User: Here are a nucleotidyltransferase domain-containing protein from an Anaerolineales bacterium and a 92-residue minibinder designed against it.

Target: MIESLMQLSHLSASERLALTELLNRLEREYDHIVLQVILYGSSVRGDRSPDSDVDLLIVTCSDDWRTQEPLRFLIAHLSTQHDVFLSPWIISLERFERLRQNQSLLYDRIGQEGLVLLRLSQQPVVKV

Starting design: MSEEEEEEEERERREELIAIVRKKYKNFPPDLRELIEEIEELFEKISPEELYSLLDQFEIIVYMIIYGGGKNDKRHKRALKRLLRKLEKALQ

Predicted starting complex, target first:
């Protein structure tokens, strides 16, 4: 699960620390909302620019805006605290799969290159 | 739900988020407000496929600025410029 974060050589130490705190918080406090966290983009591929963010897909059980809002606050706080740029995409599993079925290249690439950082659901999740 | 209904629902969610963000940023320094206004204009052109990812990032940057007391901070300006570049690339 999160044991491999120290092996993400494309991320800075501050980025790995912020991610570790995020994943621990999600596991302990938001396991009823969050199903899965997937790292994608340049953080996985290694083709980072100086302005690259840490791209995260956070799959939730609901698209309800008010249910997802605490996650946005948490991420803004950790990004500020560690002086990093965590860039989440927070979306329900149902909606993600509908958008993926429309053959978007971004959604297909997450399925091909995504690295699962956290899985809290025993039910089907985004396959990578 | 049909594709047309999903696109309409997503447009409505986009408009709601932008309105909420506008209420929060009115007291920001002028150069941050200017960048936010540019970002909002580009959001009107963005495809639904990329909409929610970029809206999440936008909201997070606004929260980061609020945590900083709404001050003109080079870090916040860099974050807004980074988002602006992502939007411009998405529209190419």
């Amino acid at each position: 699960m999160i044991e491999s974060l120290m092996q993400l050589s494309h991320l800075s130490a501050s980025e790995r620390l912020a991610l570790t705190e995020l994943l621990n918080r999600l596991e302990r406090e938001y396991d009823h909302i969050v199903l899965q966290v997937i790292l994608y983009g340049s953080s996985v591929r290694g083709d980072r620019s100086p302005d690259s963010d840490v791209d995260l897909l956070i799959v939730t059980c609901s698209d309800d805006w008010r249910t997802q809002e605490p996650l946005r606050f948490l991420i803004a706080h950790l990004s500020t605290q560690h002086d990093v740029f965590l860039s989440p995409w927070i979306i329900s599993l149902e909606r993600f799969e509908r958008l993926r079925q429309n053959q978007s290249l971004l959604y297909d690439r997450i399925g091909q290159e995504g690295l699962v950082l956290l899985r809290l659901s025993q039910q089907p999740v985004v396959k990578v | 739900m049909s594709e047309e209904e999903e696109e309409e629902e997503e447009r409505e969610r986009r408009e709601e988020l932008i309105a909420i963000v506008r209420k929060k940023y009115k007291n920001f320094p002028p150069d941050l407000r200017e960048l936010i206004e540019e970002i909002e204009e580009l959001f009107e052109k963005i495809s639904p496929e990329e909409l929610y990812s970029l809206l999440d990032q936008f909201e997070i940057i606004v929260y980061m600025i609020i945590y900083g007391g709404g001050k003109n901070d080079k870090r916040h300006k860099r974050a807004l410029k980074r988002l602006l570049r992502k939007l411009e690339k998405a529209l190419q």

How does the design sit?

Expert: All structures and outcomes here are computed predictions, and none is measured. The binder's helix 3 runs across the middle of the site: I60, Y63, M64 and Y67 lie along the target helix carrying R72, F73 and A76, while D56 and E59 form salt bridges with that R72. From helix 4, R75, R82, R85 and K86 pair with the target's acidic D83, D51 and D53. From helix 1, E6 and E10 reach the target's R98 and R95. This design is the initial reference, the best so far, against which each step is compared.

User: What does the replacement R13D do?

Expert: It is predicted to leave binding about the same. In this pose, neither arginine nor aspartate at this helix 1 position keeps a steady contact with the target, which may be why reversing the charge matters little. The reference stays.

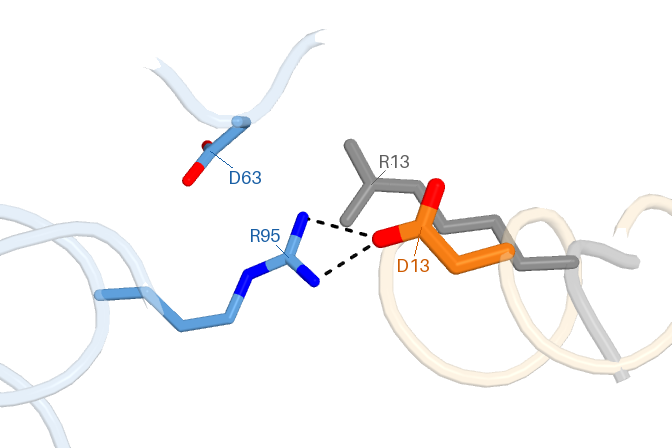
R13D near the target's D63 and R95, with the old side chain gray, the new one orange and target residues blue. Throughout, dashed lines are the polar contacts of just the one model drawn; the text follows the consensus of the predictions, so the two can differ.

User: And Y63A, in helix 3?

Expert: That variant is expected to be a weaker binder and is dropped. The tyrosine hydrogen-bonds to the target's E69 and covers F73 and A76, whereas alanine touches only F73. A methyl group probably cannot stand in for both the broad ring and its hydroxyl.

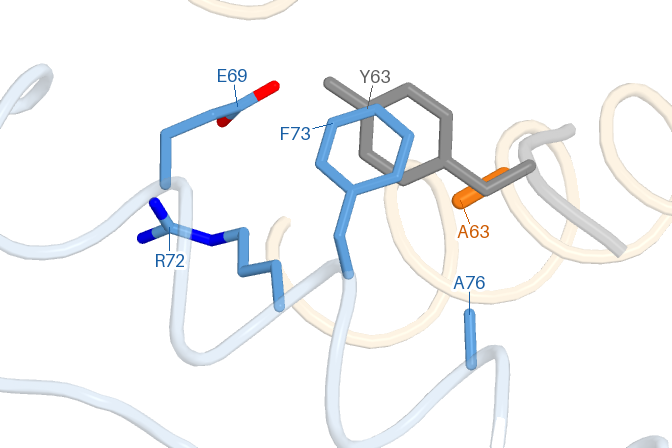
Y63A with the target's E69, R72, F73 and A76.

User: What about E6M and R75M together?

Expert: The pair is predicted to improve binding and becomes the reference. In helix 1, M6 trades a salt bridge with the target's R98 for nonpolar contact with R95 and R98. In helix 4, R75 had paired with the target's D83 and hydrogen-bonded to the backbone of T80 and V84; M75 instead nestles against D83, V84 and F85. Flexible hydrophobic chains may suit both surfaces, but neither replacement can be credited alone.

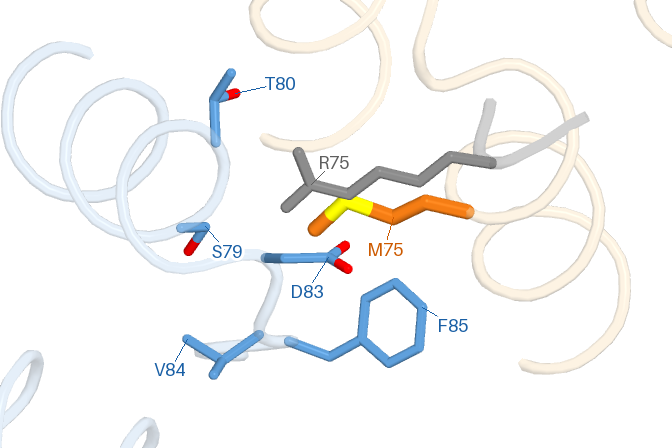
R75M with the target's T80, D83, V84 and F85.

User: Suppose that methionine changes again, with M75F?

Expert: Predicted binding hardly moves, so M75 stays. Phenylalanine keeps contact with the target's D83 and F85 while losing V84, suggesting that this spot accepts more than one large hydrophobic shape.

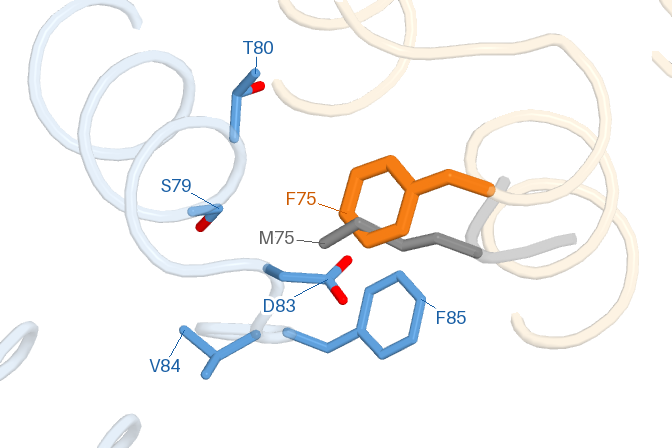
M75F with the target's D83, V84 and F85.

User: How do E16K and Y67S fare as a pair?

Expert: The result is expected to be neither a stronger nor a weaker binder, and is not kept. In helix 1, K16 rests on the target's W65 as the glutamate did, and adds a salt bridge with E69. In helix 3, S67 gives up the tyrosine's contact with the target's F73. A gain may offset a loss, or both may matter little.

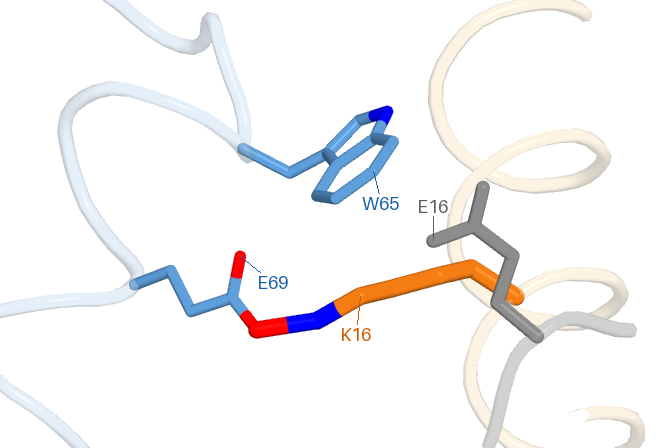
E16K with the target's W65 and E69.

User: What happens with R13Y?

Expert: It is predicted to impair binding, so the reference stands. R13 now lies against the target's W65, near the like-charged R72. Tyrosine keeps the W65 contact, but elsewhere the binder's M6 leaves the target's R95 and its E12 loses a salt bridge with R66. The rigid ring may seat helix 1 less well.

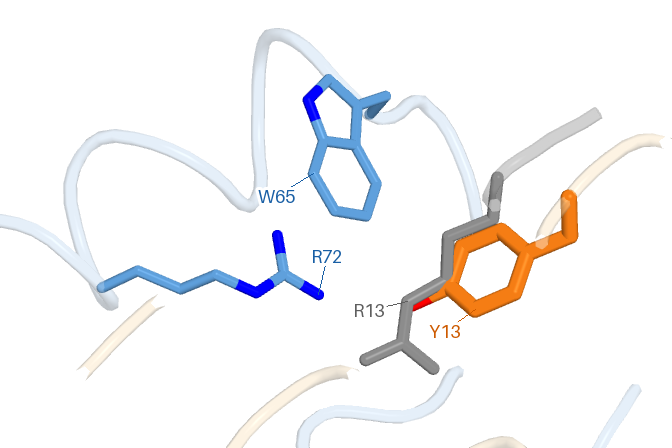
R13Y with the target's W65 and R72, the old binder overlaid on the new pose.

User: And R13E?

Expert: This is also expected to be a weaker binder and is set aside. E13 leaves the target's W65 for a salt bridge with R95, while the binder's E10 and M6 lose their hold on that arginine. The new pairing seems to displace existing ones. Unlike the earlier aspartate, this acid replaces an arginine that is touching the target.

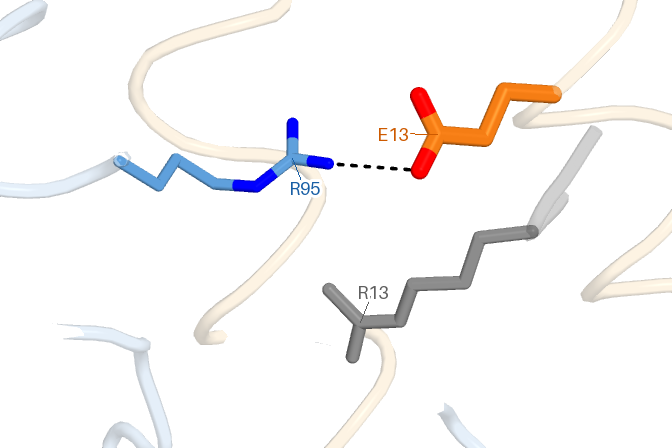
R13E with the target's R95, the old binder overlaid on the new pose.

User: What does K86L do in helix 4?

Expert: It is predicted to impair binding severely and is discarded. The lysine forms salt bridges with the target's D53 and D55, whereas leucine finds no lasting partner. The binder's M6 also loses contact with the target's R95 and R98. Positive charge facing this acidic patch probably helps hold the whole pose.

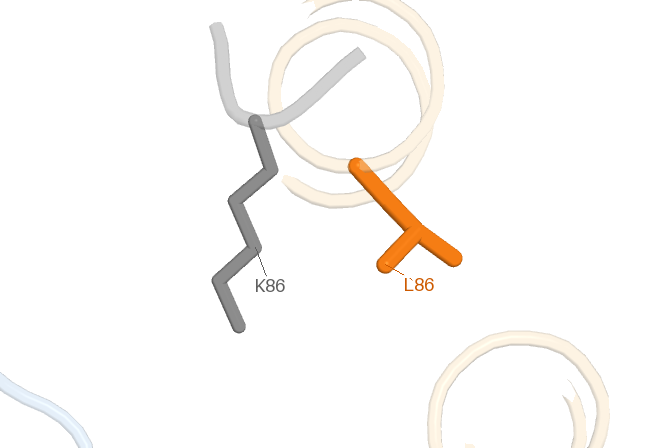
Close-up of K86L, with no target residue near enough to be drawn.

User: How about R78K, in the same helix?

Expert: No real change in binding is predicted, and R78 stays. Lysine preserves the arginine's salt bridge with the target's D51 and also leans against that residue. Either positive side chain appears to serve.

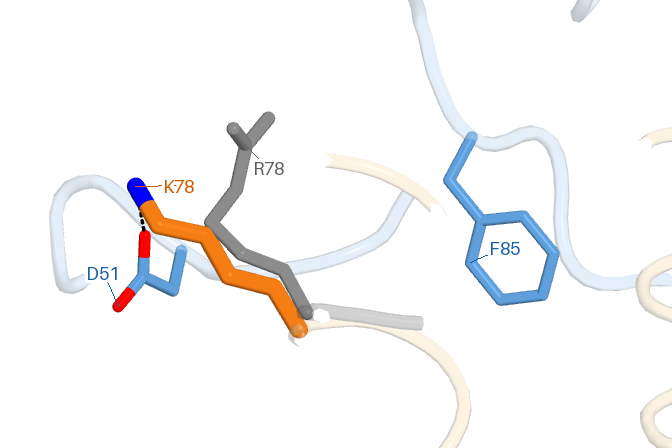
R78K with the target's D51 and F85.

User: What comes of Y52H, in helix 3?

Expert: This design is expected to be a stronger binder and takes over as the reference. The tyrosine rested on the target's R95. Histidine keeps that contact, touches I91, and hydrogen-bonds to W89 and R95. A smaller polar side chain plausibly fits better beside the target's strand.

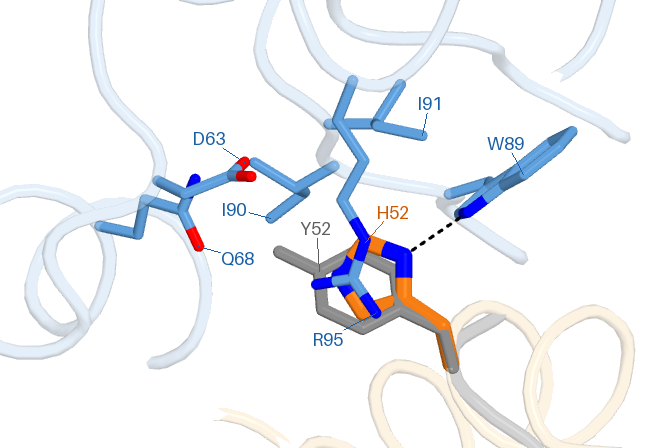
Y52H with the target's W89, I91 and R95.

User: What does R13Y do on this reference?

Expert: Again it is predicted to impair binding, and R13 remains. Tyrosine stays on the target's W65 and replaces the like-charge approach to R72 with close contact and a hydrogen bond. That looks favorable locally, but the binder's H52 loses its hydrogen bond to the target's R95. The contacts alone do not clearly explain the decline.

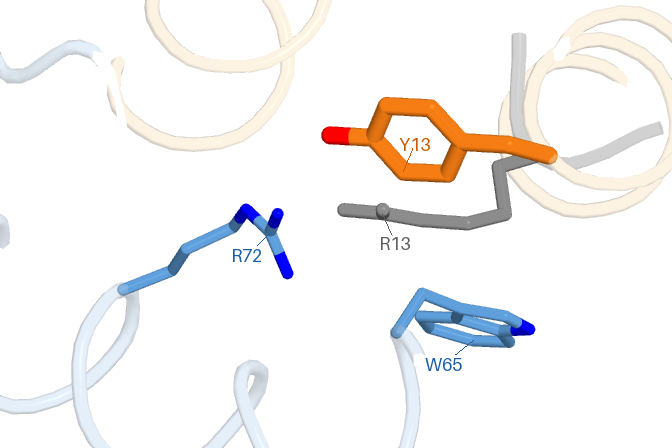
R13Y beside the target's W65 and R72, with the old binder superimposed on the new pose.

User: And R13K combined with S53Y?

Expert: Together they are predicted to leave binding much as it is, and are not carried forward. K13 lies on the target's W65 as arginine did, without crowding R72. In helix 3, Y53 touches the target's W89 as serine did. H52 loses its hydrogen bond to the target's R95 here too, so that loss need not be costly.

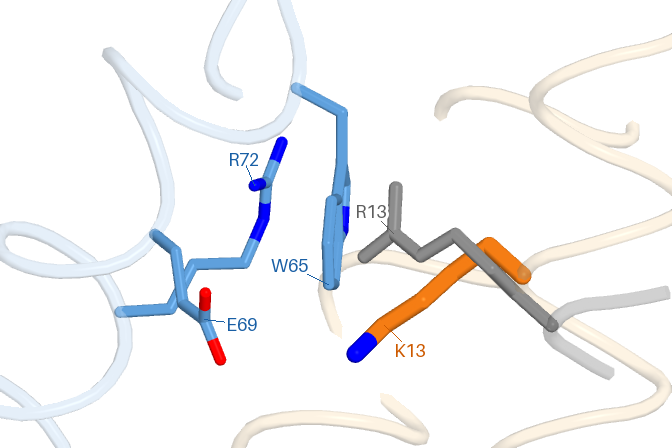
R13K with the target's W65, E69 and R72.

User: What about M75S?

Expert: A weaker binder is expected, so methionine stays. In this reference it spans the target's T80, D83 and F85, while serine only grazes D83. The binder's R82 also loses its salt bridge with the target's D53. Since phenylalanine is tolerated, the position seems to need enough bulk to cover this surface.

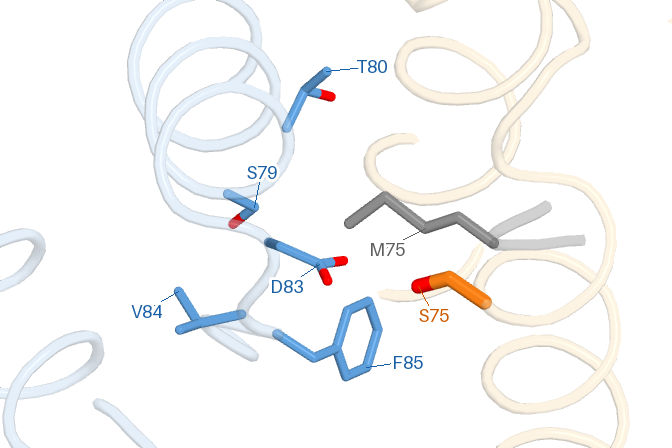
M75S with the target's T80, D83 and F85.

User: How does A79L do, a turn along helix 4?

Expert: It is predicted to improve binding, giving a new reference. Both alanine and leucine touch the target's F85, but with leucine present the binder's I60 and I61 reach that ring too. The larger side chain probably completes a hydrophobic cradle for F85 between helices 3 and 4.

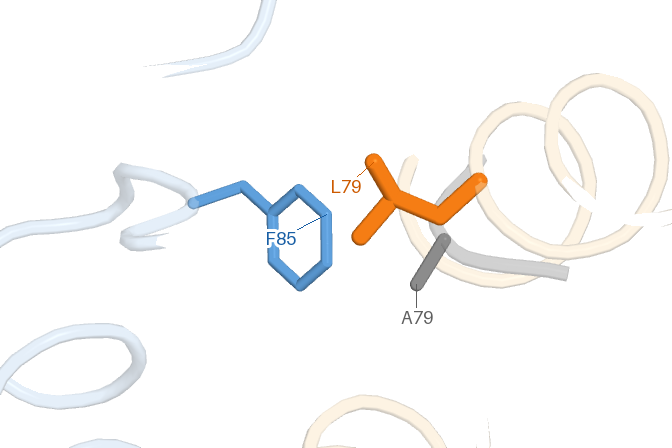
A79L with the target's F85.

User: And I20R, in helix 1?

Expert: The variant is expected to be a weaker binder and is not adopted. Isoleucine makes no steady target contact. Arginine reaches the target's W65, but the binder's R13 leaves that ring to pair with the target's D63, and M6 comes off R95. Helix 1 appears to rearrange, perhaps because the arginines compete for W65.

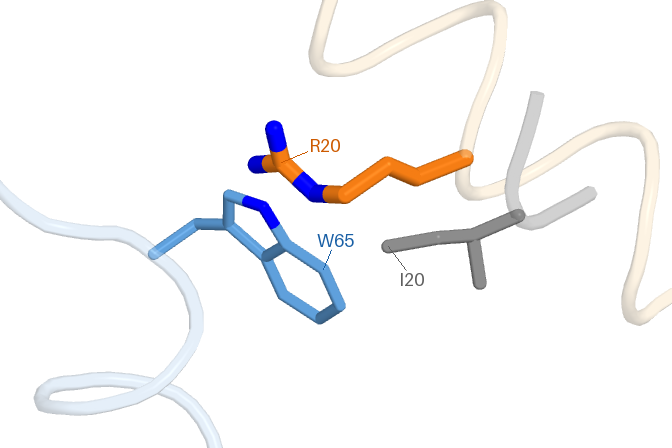
I20R with the target's W65, the old binder overlaid on the new pose.

User: What do E59D and I61V do together?

Expert: They are predicted to impair binding sharply, and the reference holds. Each shortens a helix 3 side chain by one carbon. D59 still pairs with the target's R72 and no longer sits close to the like-charged E69, while V61 still touches F85. Elsewhere, the binder's Y63 leaves the target's A76. These contacts hardly account for so large a drop, and neither replacement can be singled out.

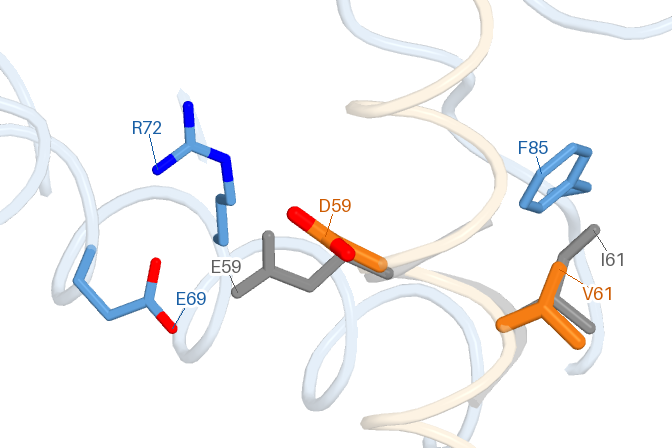
E59D and I61V with the target's E69, R72 and F85.

User: What about D56E, also in helix 3?

Expert: It is expected to be a much weaker binder and is rejected. Glutamate retains the aspartate's salt bridge with the target's R72, its contact with W89 and its hydrogen bond to the I90 backbone. However, the binder's H52 loses its contact with I91 and hydrogen bond to R95. The extra carbon may nudge the helix out of place, though the contacts leave the size of the effect unexplained.

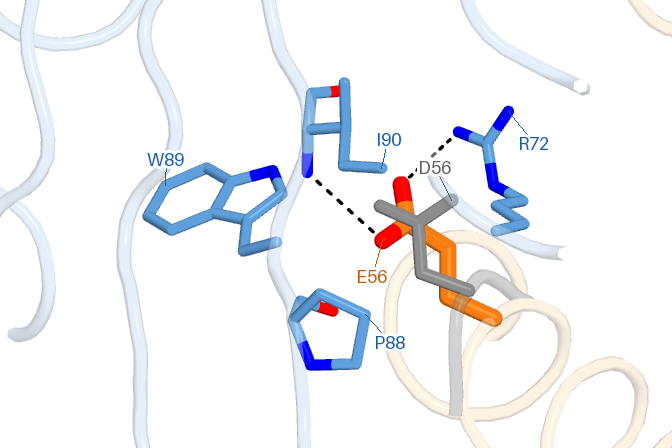
D56E with the target's R72, W89 and I90.

User: And H52S?

Expert: Binding is predicted to stay about level, so H52 is retained. Serine keeps the hydrogen bond to the target's W89 but gives up I91 and R95. This suggests that histidine's advantage over tyrosine comes from the W89 bond or from reduced bulk, more than from those other contacts.

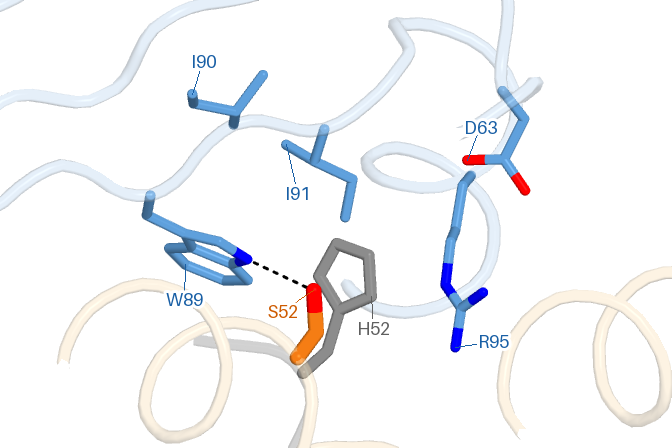
H52S with the target's W89, I91 and R95.

User: Which design comes out best, and what does this target want from a binder?

Expert: The best carries E6M, Y52H, R75M and A79L. It is expected to be a much stronger binder than the starting design, and its interface is predicted with confidence.

Final design: MSEEEMEEEERERREELIAIVRKKYKNFPPDLRELIEEIEELFEKISPEELHSLLDQFEIIVYMIIYGGGKNDKMHKRLLKRLLRKLEKALQ

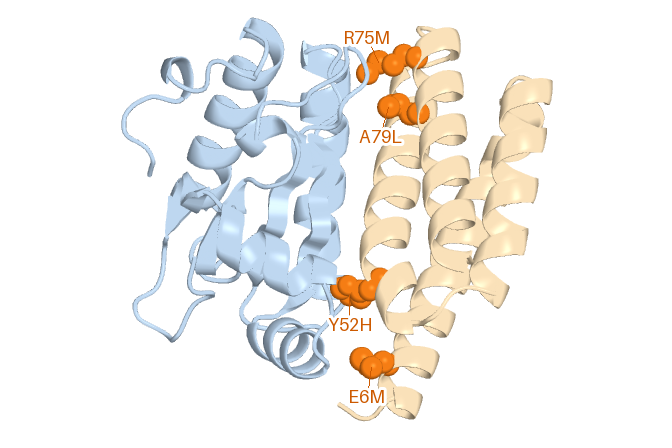
The final complex, with the target pale blue, the binder pale orange and side chains that differ from the start as orange spheres.

The predictions favor a hydrophobic center: the binder's I60, Y63 and M64 along the target helix around A76, and I60, I61, M64 and L79 around the target's F85. Position 75 does well with methionine or phenylalanine, and position 52 with histidine or serine, each able to hydrogen-bond to the target's W89.

Around that center, they favor matching charges at the right reach. D56 and E59 face the target's R72, while K86, R82 and either arginine or lysine at 78 face the acidic patch around the target's D51 and D53. In helix 1, they favor a long positive side chain at 13 against the target's W65. M6 is supported only in combination with M75.

The changes to avoid, according to the predictions, are above all replacing K86 with leucine, lengthening D56, and shortening E59 and I61 together. Small side chains at 63 or 75, tyrosine or glutamate at 13, and arginine at 20 are also disfavored, even where they create a new contact.